The target was an F-box associated domain-containing protein from Brassica, possibly a single domain of the full protein.

Target sequence: MLISKRCVNECVVDDVLYSHDRVMNTLRAYDPNQKSWRVVEGVEELLARTICSDWSYTVRYGGNLALLFRRPGEIWCAEISLERRLGGEIWGKLSGVIRF

The starting design was a 66-residue minibinder: GPSRLRRFLLRILKALAERSPDAAPILAAAQDGRKISDDDFELFAKITKNFVFVGDDDEVVLYPRR

Structure prediction before any mutation:
């Protein structure tokens, strides 16, 4: 039951730890200096597509993040580029998506 | 691009299938362009909880969880 919703959802990209928060349906980046998580901006439309999914998985993919998730009959993989902006915000941008 | 990302996802599926025959059906469906059944996905999802993926460009390495 909880197994499908407690997949490993953390990965490190460019020394930043990321996690897909399935409760709030956000992508989060951990700031070790502030010992707190902040929400990655800019990927809300992509994450809205994961609402029906009972499974997701984050993977480092070069300098980007790959988010794997399920849709009926399909497995999706979305590539997200990450940009740190002034003020410590991290913005994500969908740079590619594939499904099987 | 999309073909690079497709190869990456296939490498993940292949790496899992090397560790467990339960991942072979989802890999086959993906390679054949067929719909992935709920049963095949459930077997795949169970396997993923036992491994941590580390990807770098065209390489995927799996580590057991404990």
């Amino acid at each position: 039951m909880l197994i499908s919703k407690r997949c490993v959802n953390e990965c490190v990209v460019d020394d930043v730890l990321y996690s897909h928060d399935r409760v709030m349906n956000t992508l989060r980046a951990y700031d070790p200096n502030q010992k707190s998580w902040r929400v990655v901006e800019g990927v809300e439309e992509l994450l809205a597509r994961t609402i029906c999914s009972d499974w997701s998985y984050t993977v480092r993919y070069g300098g980007n993040l790959a988010l794997l998730f399920r849709r009926p009959g399909e497995i999706w993989c979305a590539e997200i580029s990450l940009e740190r902006r002034l003020g410590g915000e991290i913005w994500g941008k969908l740079s590619g998506v594939i499904r099987f | 691009g999309p073909s690079r990302l497709r190869r990456f996802l296939l490498r993940i599926l292949k790496a899992l299938a090397e560790r467990s025959p339960d991942a072979a059906p989802i890999l086959a469906a993906a390679q054949d362009g067929r719909k992935i059944s709920d049963d095949d996905f459930e077997l795949f999802a169970k396997i993923t909880k036992n491994f941590v993926f580390v990807g770098d460009d065209d390489e995927v390495v799996l580590y057991p969880r404990r």

The site lay mostly on the target's strands, where aromatic Trp55, Tyr57, Tyr61 and Phe100 accompanied aliphatic side chains and the charged Arg60 and Arg70. Nothing here was measured; every structure and outcome was a computed prediction.

Each candidate was compared with the baseline, the best design up to that point. Below, substituted residues belong to the binder, and the partners they touched belong to the target.

## Candidate 1

Ala30 to Val, in helix 2, came with Thr48 to Leu, in helix 3. Ala30 had packed on Phe100, while Thr48 had hydrogen-bonded to Trp55 and rested against it and Tyr57. The predicted verdict was a large loss. Both replacements kept their packing partners, but leucine has no hydroxyl, and the missing hydrogen bond may have been costly.

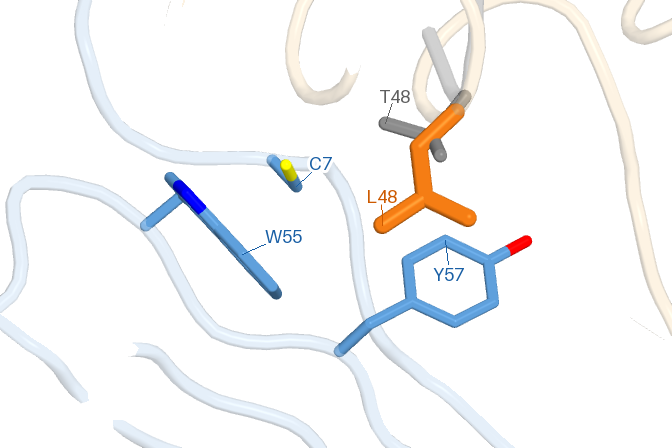
Thr48 to Leu near target Cys7, Trp55 and Tyr57, with the old side chain gray, the new one orange and target residues blue. The close-ups each come from a single predicted structure, whose polar contacts are dashed; the discussion ignores those that don't recur across predictions.

## Candidate 2

Ala30 to Gly removed a methyl group from beside Phe100, and Phe51 to Tyr changed a strand residue whose backbone bonded to Tyr57. The modelled binder was far looser than the baseline. Tyr51 kept that bond, but Gly30 only grazed Phe100. Glycine may also have destabilized the helix.

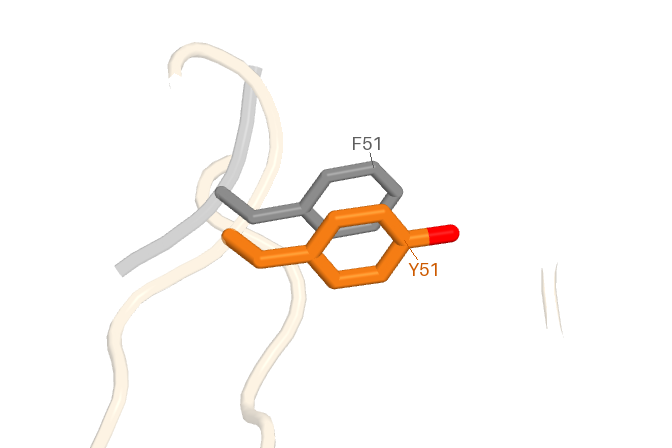
Phe51 to Tyr, with no target residue close enough to draw.

## Candidate 3

Thr48 to Leu, at the contact with Trp55 and Tyr57, was paired with Lys49 to Ala, which had no steady partner. Had they been adopted, the target would have been held far more weakly, by prediction. Ala49 merely brushed Val8, and Leu48 again lacked the Trp55 hydrogen bond, strengthening that explanation.

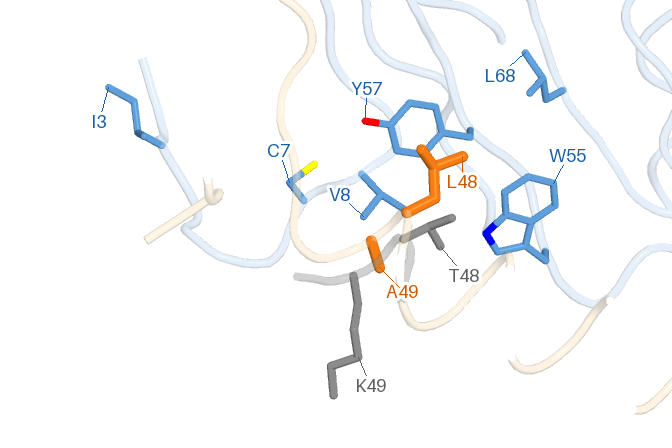
Thr48 to Leu and Lys49 to Ala near target Val8, Trp55 and Tyr57.

## Candidate 4

Asp56 to Met and Asp57 to Asn removed two negative charges at the strand's end. Asp56 had formed a salt bridge with Arg60; Asp57 had skimmed Tyr61 and Gly62. The computed result was a steep regression. No reliable pose emerged, so weaker attraction to Arg60 remained only a possible cause.

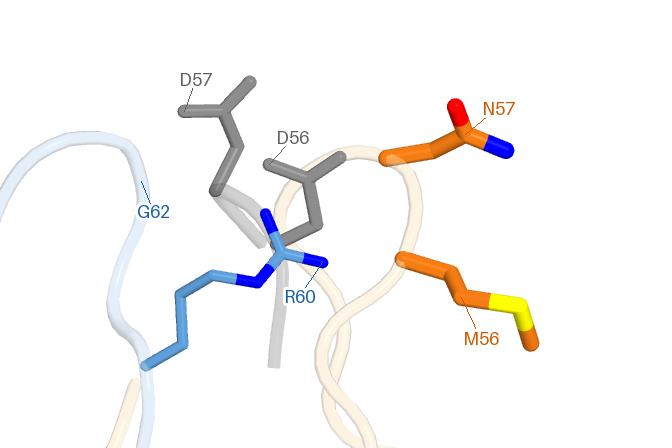
Asp56 to Met and Asp57 to Asn, laid onto the earlier pose, near target Arg60 and Gly62.

## Candidate 5

Phe53 to Tyr altered a strand residue that packed on Tyr57 and Val59 and made a backbone bond to Tyr57. Arg65 to Lys altered a loop contact with Val8. The verdict was a predicted loss. Tyr53 gave up Tyr57 for Arg60 while keeping Val59, and Lys65 made only glancing contacts. The added hydroxyl may have fitted poorly.

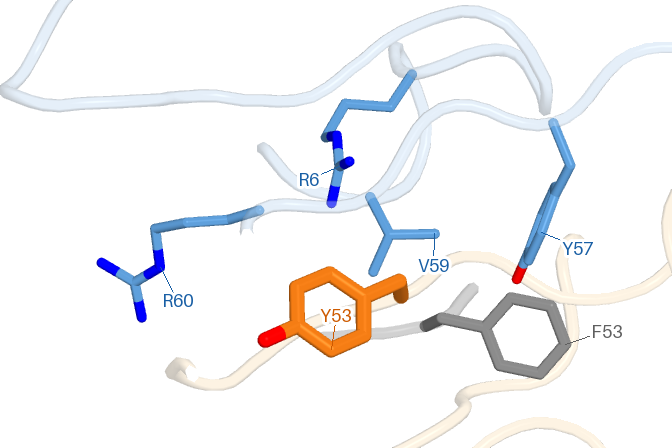
Phe53 to Tyr near target Tyr57, Val59 and Arg60.

## Candidate 6

Arg6 to Asn shortened a helix 1 residue lying on Phe100, and Phe53 to Trp enlarged the ring against Tyr57 and Val59. Binding was predicted to be much looser. The complex could not be modelled with confidence, though crowding by tryptophan was one plausible reason.

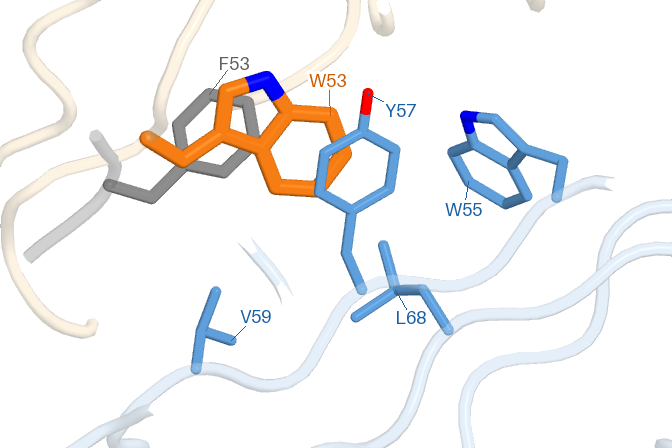
Phe53 to Trp near target Trp55, Tyr57, Val59 and Leu68.

## Candidate 7

Thr48 to Leu, beside Trp55 and Tyr57, now accompanied Asp58 to Gly, a loop position without a regular partner. With this pair, the expected hold on the target was far weaker. Gly58 stayed out of steady contact. Leu48 gained a backbone bond to Tyr57, which apparently could not replace threonine's bond to Trp55.

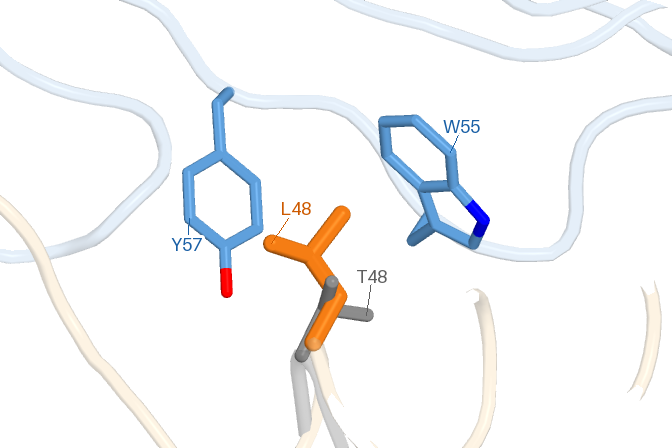
Thr48 to Leu near target Trp55 and Tyr57, with the old binder laid onto the new pose.

## Candidate 8

Leu9 to Val trimmed a helix 1 residue touching Leu68, Ile75 and Phe100. Phe53 to Val trimmed the one on Tyr57 and Val59. The prediction was an improvement, and this became the baseline.

Val9 packed on Cys77, Ile98 and Phe100, and Val53 kept its predecessor's contacts. The binder's Arg6 and Gly55 gained hydrogen bonds involving Arg99 and Arg60, respectively. Smaller side chains may have let the binder settle closer, and valine suits strands, but neither substitution could be credited alone.

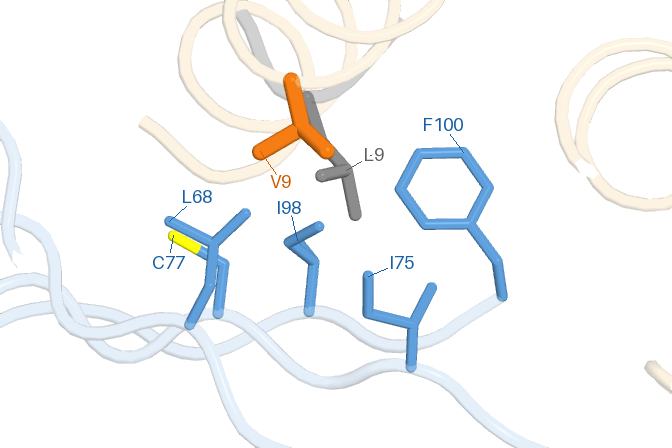
Leu9 to Val near target Leu68, Ile75, Cys77, Ile98 and Phe100.

## Candidate 9

Pro2 to Glu, in helix 1, came with Val54 to Glu, in the strand. The old residues had only grazed Ile98 and Arg60, respectively. The computed verdict was a gain, and both were carried forward.

Glu2 packed on Ile98, and Glu54 took over the Arg60 salt bridge from the binder's Asp56. Nearby, binder Gly55 bonded to the Gly62 backbone and binder Asp57 to Tyr61. Glutamate's reach and charge probably suited the arginine, although Glu2 may also have contributed.

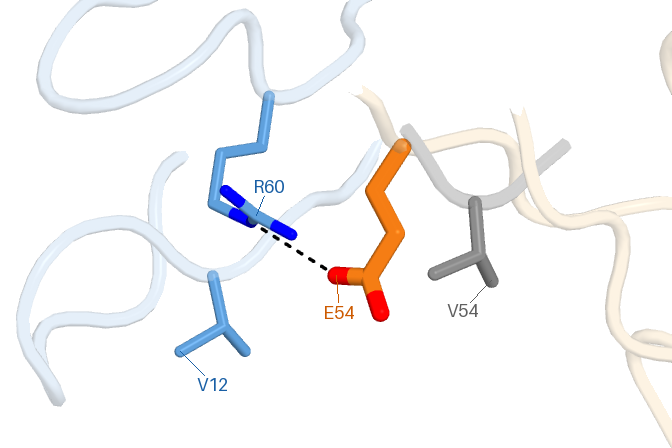
Val54 to Glu near target Val12 and Arg60.

## Candidate 10

Arg6 to Asp changed a residue that lay on Phe100 and bonded to the Arg99 backbone. Glu54 to Gln neutralized the partner of Arg60. The binder was predicted to be looser than the baseline. Asp6 packed on Ile98 and Phe100 without that bond, and Gln54 traded the salt bridge for a hydrogen bond. Either change could have mattered.

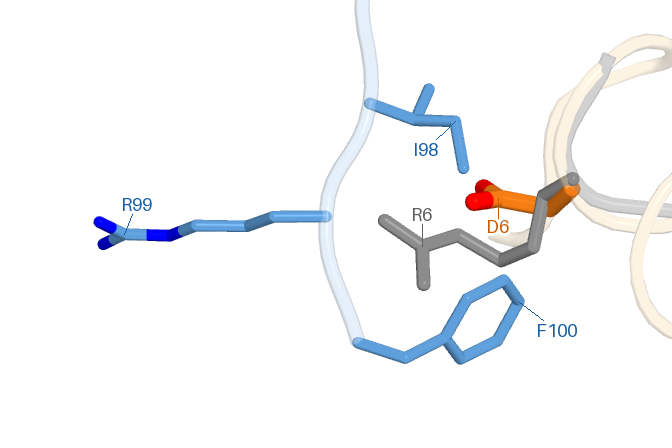
Arg6 to Asp near target Ile98, Arg99 and Phe100.

## Candidate 11

Arg4 to Lys, at a faint contact with Tyr61, joined Ala30 to Val, against Phe100. If adopted, they were expected to hold the target about equally tightly, so the baseline stayed. Contacts were unchanged. Valine seemed tolerable at position 30, further implicating Leu48 in the first candidate.

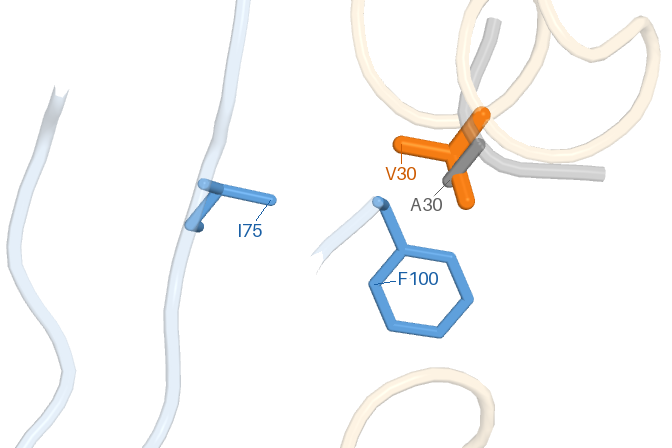
Ala30 to Val near target Ile75 and Phe100.

## Candidate 12

Lys49 to Ala shortened a side chain that by now packed on Val8. Gly55 to Ala changed a residue making backbone bonds with Arg60 and Gly62. The model showed a regression. Ala49 scarcely reached Val8, Ala55 lost Gly62, and binder Asp57 left Tyr61. A side chain at position 55 may have disturbed the close backbone pairing.

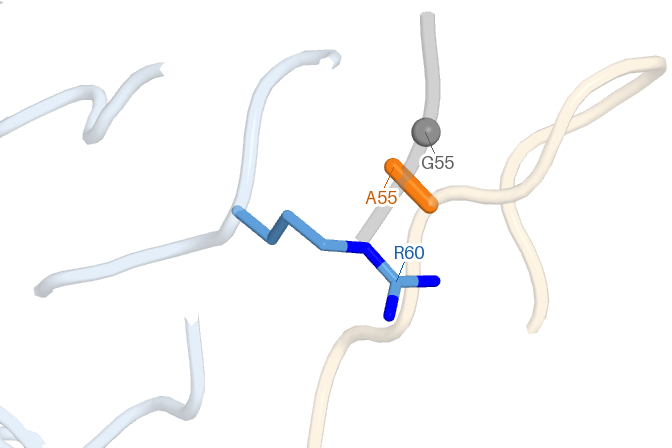
Gly55 to Ala near target Arg60.

## Candidate 13

Phe8 to Met replaced a helix 1 ring lying on Val59 and Tyr61, while Lys14 to Glu reversed a charge with no steady partner. The verdict was a large predicted loss. Met8 touched Tyr61 and Ala66 but not Val59, and Glu14 remained unengaged. Flexible methionine perhaps filled the space less well than a flat ring.

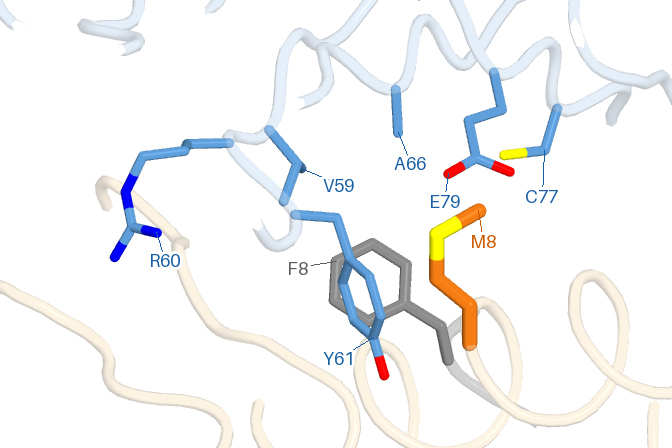
Phe8 to Met near target Val59, Tyr61 and Ala66.

## Candidate 14

Leu10 to Glu put a charge where helix 1 met Phe100, and Glu54 to Gln removed one opposite Arg60. Modelled binding was looser than the baseline's. Glu10 still touched Phe100, though a carboxylate likely suited that ring poorly. Gln54 again offered a hydrogen bond in place of the salt bridge.

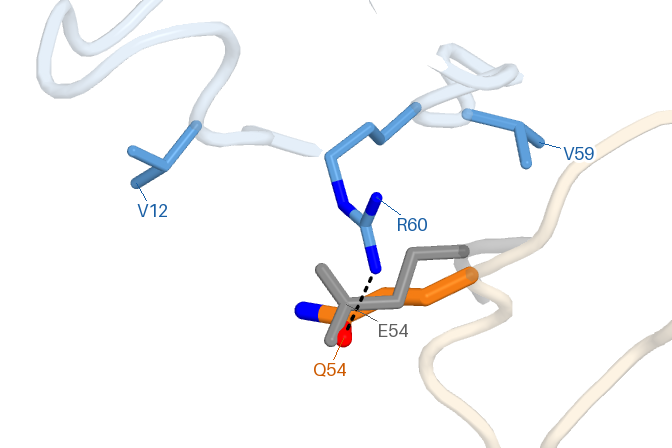
Glu54 to Gln near target Val12, Val59 and Arg60.

## Candidate 15

Val53 to Phe restored the original ring at Tyr57 and Val59, and Gly55 to Asp changed the residue paired with Arg60 and Gly62. Adopting them would have weakened the predicted hold greatly. Phe53 missed Val59. Asp55 contacted Arg60, Tyr61 and Gly62, but binder Glu54 lost its salt bridge. The extra bulk probably shifted the strand.

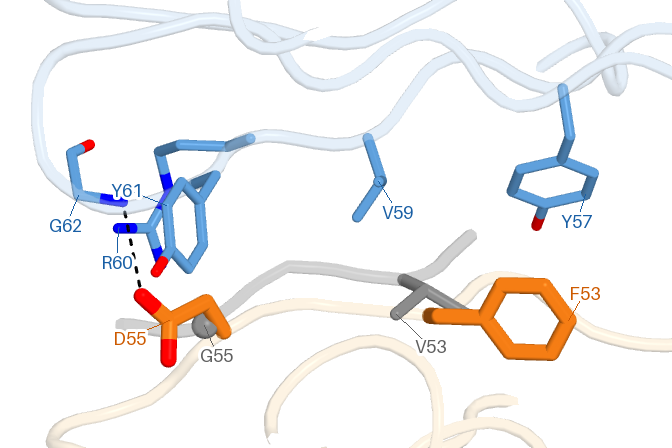
Val53 to Phe and Gly55 to Asp near target Tyr57, Val59, Arg60, Tyr61 and Gly62.

## Candidate 16

Glu54 to Leu replaced Arg60's salt-bridge partner, and Asp56 to Leu replaced a residue brushing Tyr61 and Gly62. The prediction was a severe regression. Leu54 found no steady contact, Leu56 only skimmed Arg60, and binder Asp57 lost Tyr61. Hydrophobic side chains seemed ill suited to this charged patch.

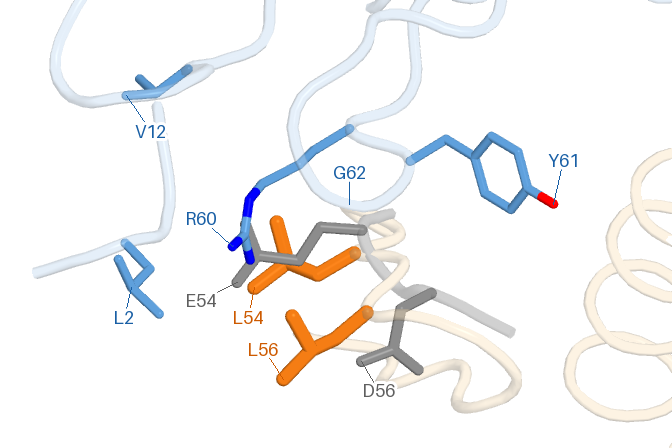
Glu54 to Leu and Asp56 to Leu near target Arg60, Tyr61 and Gly62.

## Candidate 17

Ala30 to Gln, against Phe100, came with Phe41 to Leu, whose helix 3 ring had packed on Trp55 and Arg70. The computed verdict was a large loss. Gln30 still met Phe100, while Leu41 touched Arg70, Gly73 and Ile75 but left Trp55. Losing the aromatic contact may have hurt, as may a polar residue at position 30.

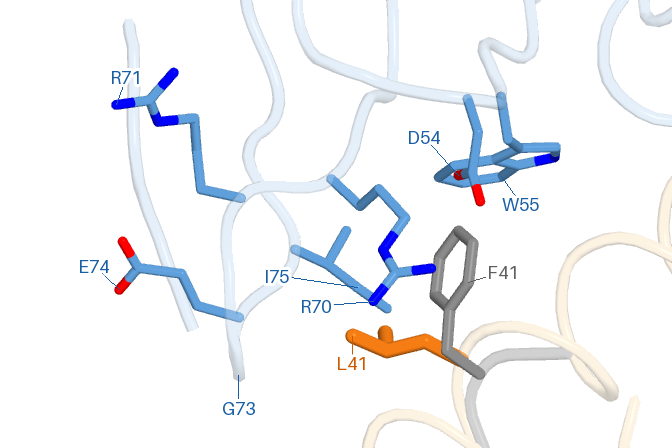
Phe41 to Leu near target Trp55, Arg70, Gly73 and Ile75.

## What the predictions favored

The best design was candidate 9, combining Pro2 to Glu, Leu9 to Val, Phe53 to Val and Val54 to Glu. It was predicted to bind far better than the start, with a confidently modelled interface.

Final sequence: GESRLRRFVLRILKALAERSPDAAPILAAAQDGRKISDDDFELFAKITKNFVVEGDDDEVVLYPRR

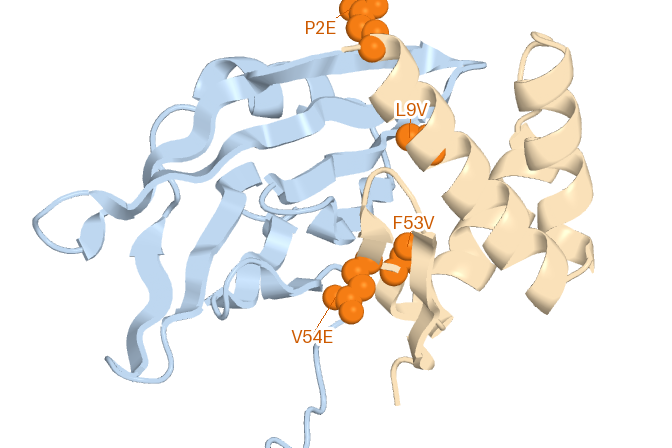
The final complex, with the target pale blue, the binder pale orange and side chains differing from the start as orange spheres.

Because substitutions came in pairs, preferences at single positions remained inferences. The predictions favored a largely hydrophobic helix 1, with binder Leu5, Phe8, Val9 and Leu10 covering the target surface from Val59 and Tyr61 to Ile98 and Phe100. Binder Arg6 added a bond to the Arg99 backbone, and alanine or valine served at position 30. Around the target's Trp55, they favored aromatic rings at binder positions 41 and 44 and a hydrogen-bonding threonine at 48.

Along the binder's strand, they favored compact valine at 53, glutamate at 54 facing the target's Arg60, and glycine at 55. They disfavored leucine at 48, large rings at 53, added bulk at 55 and the removal of acidic side chains near Arg60.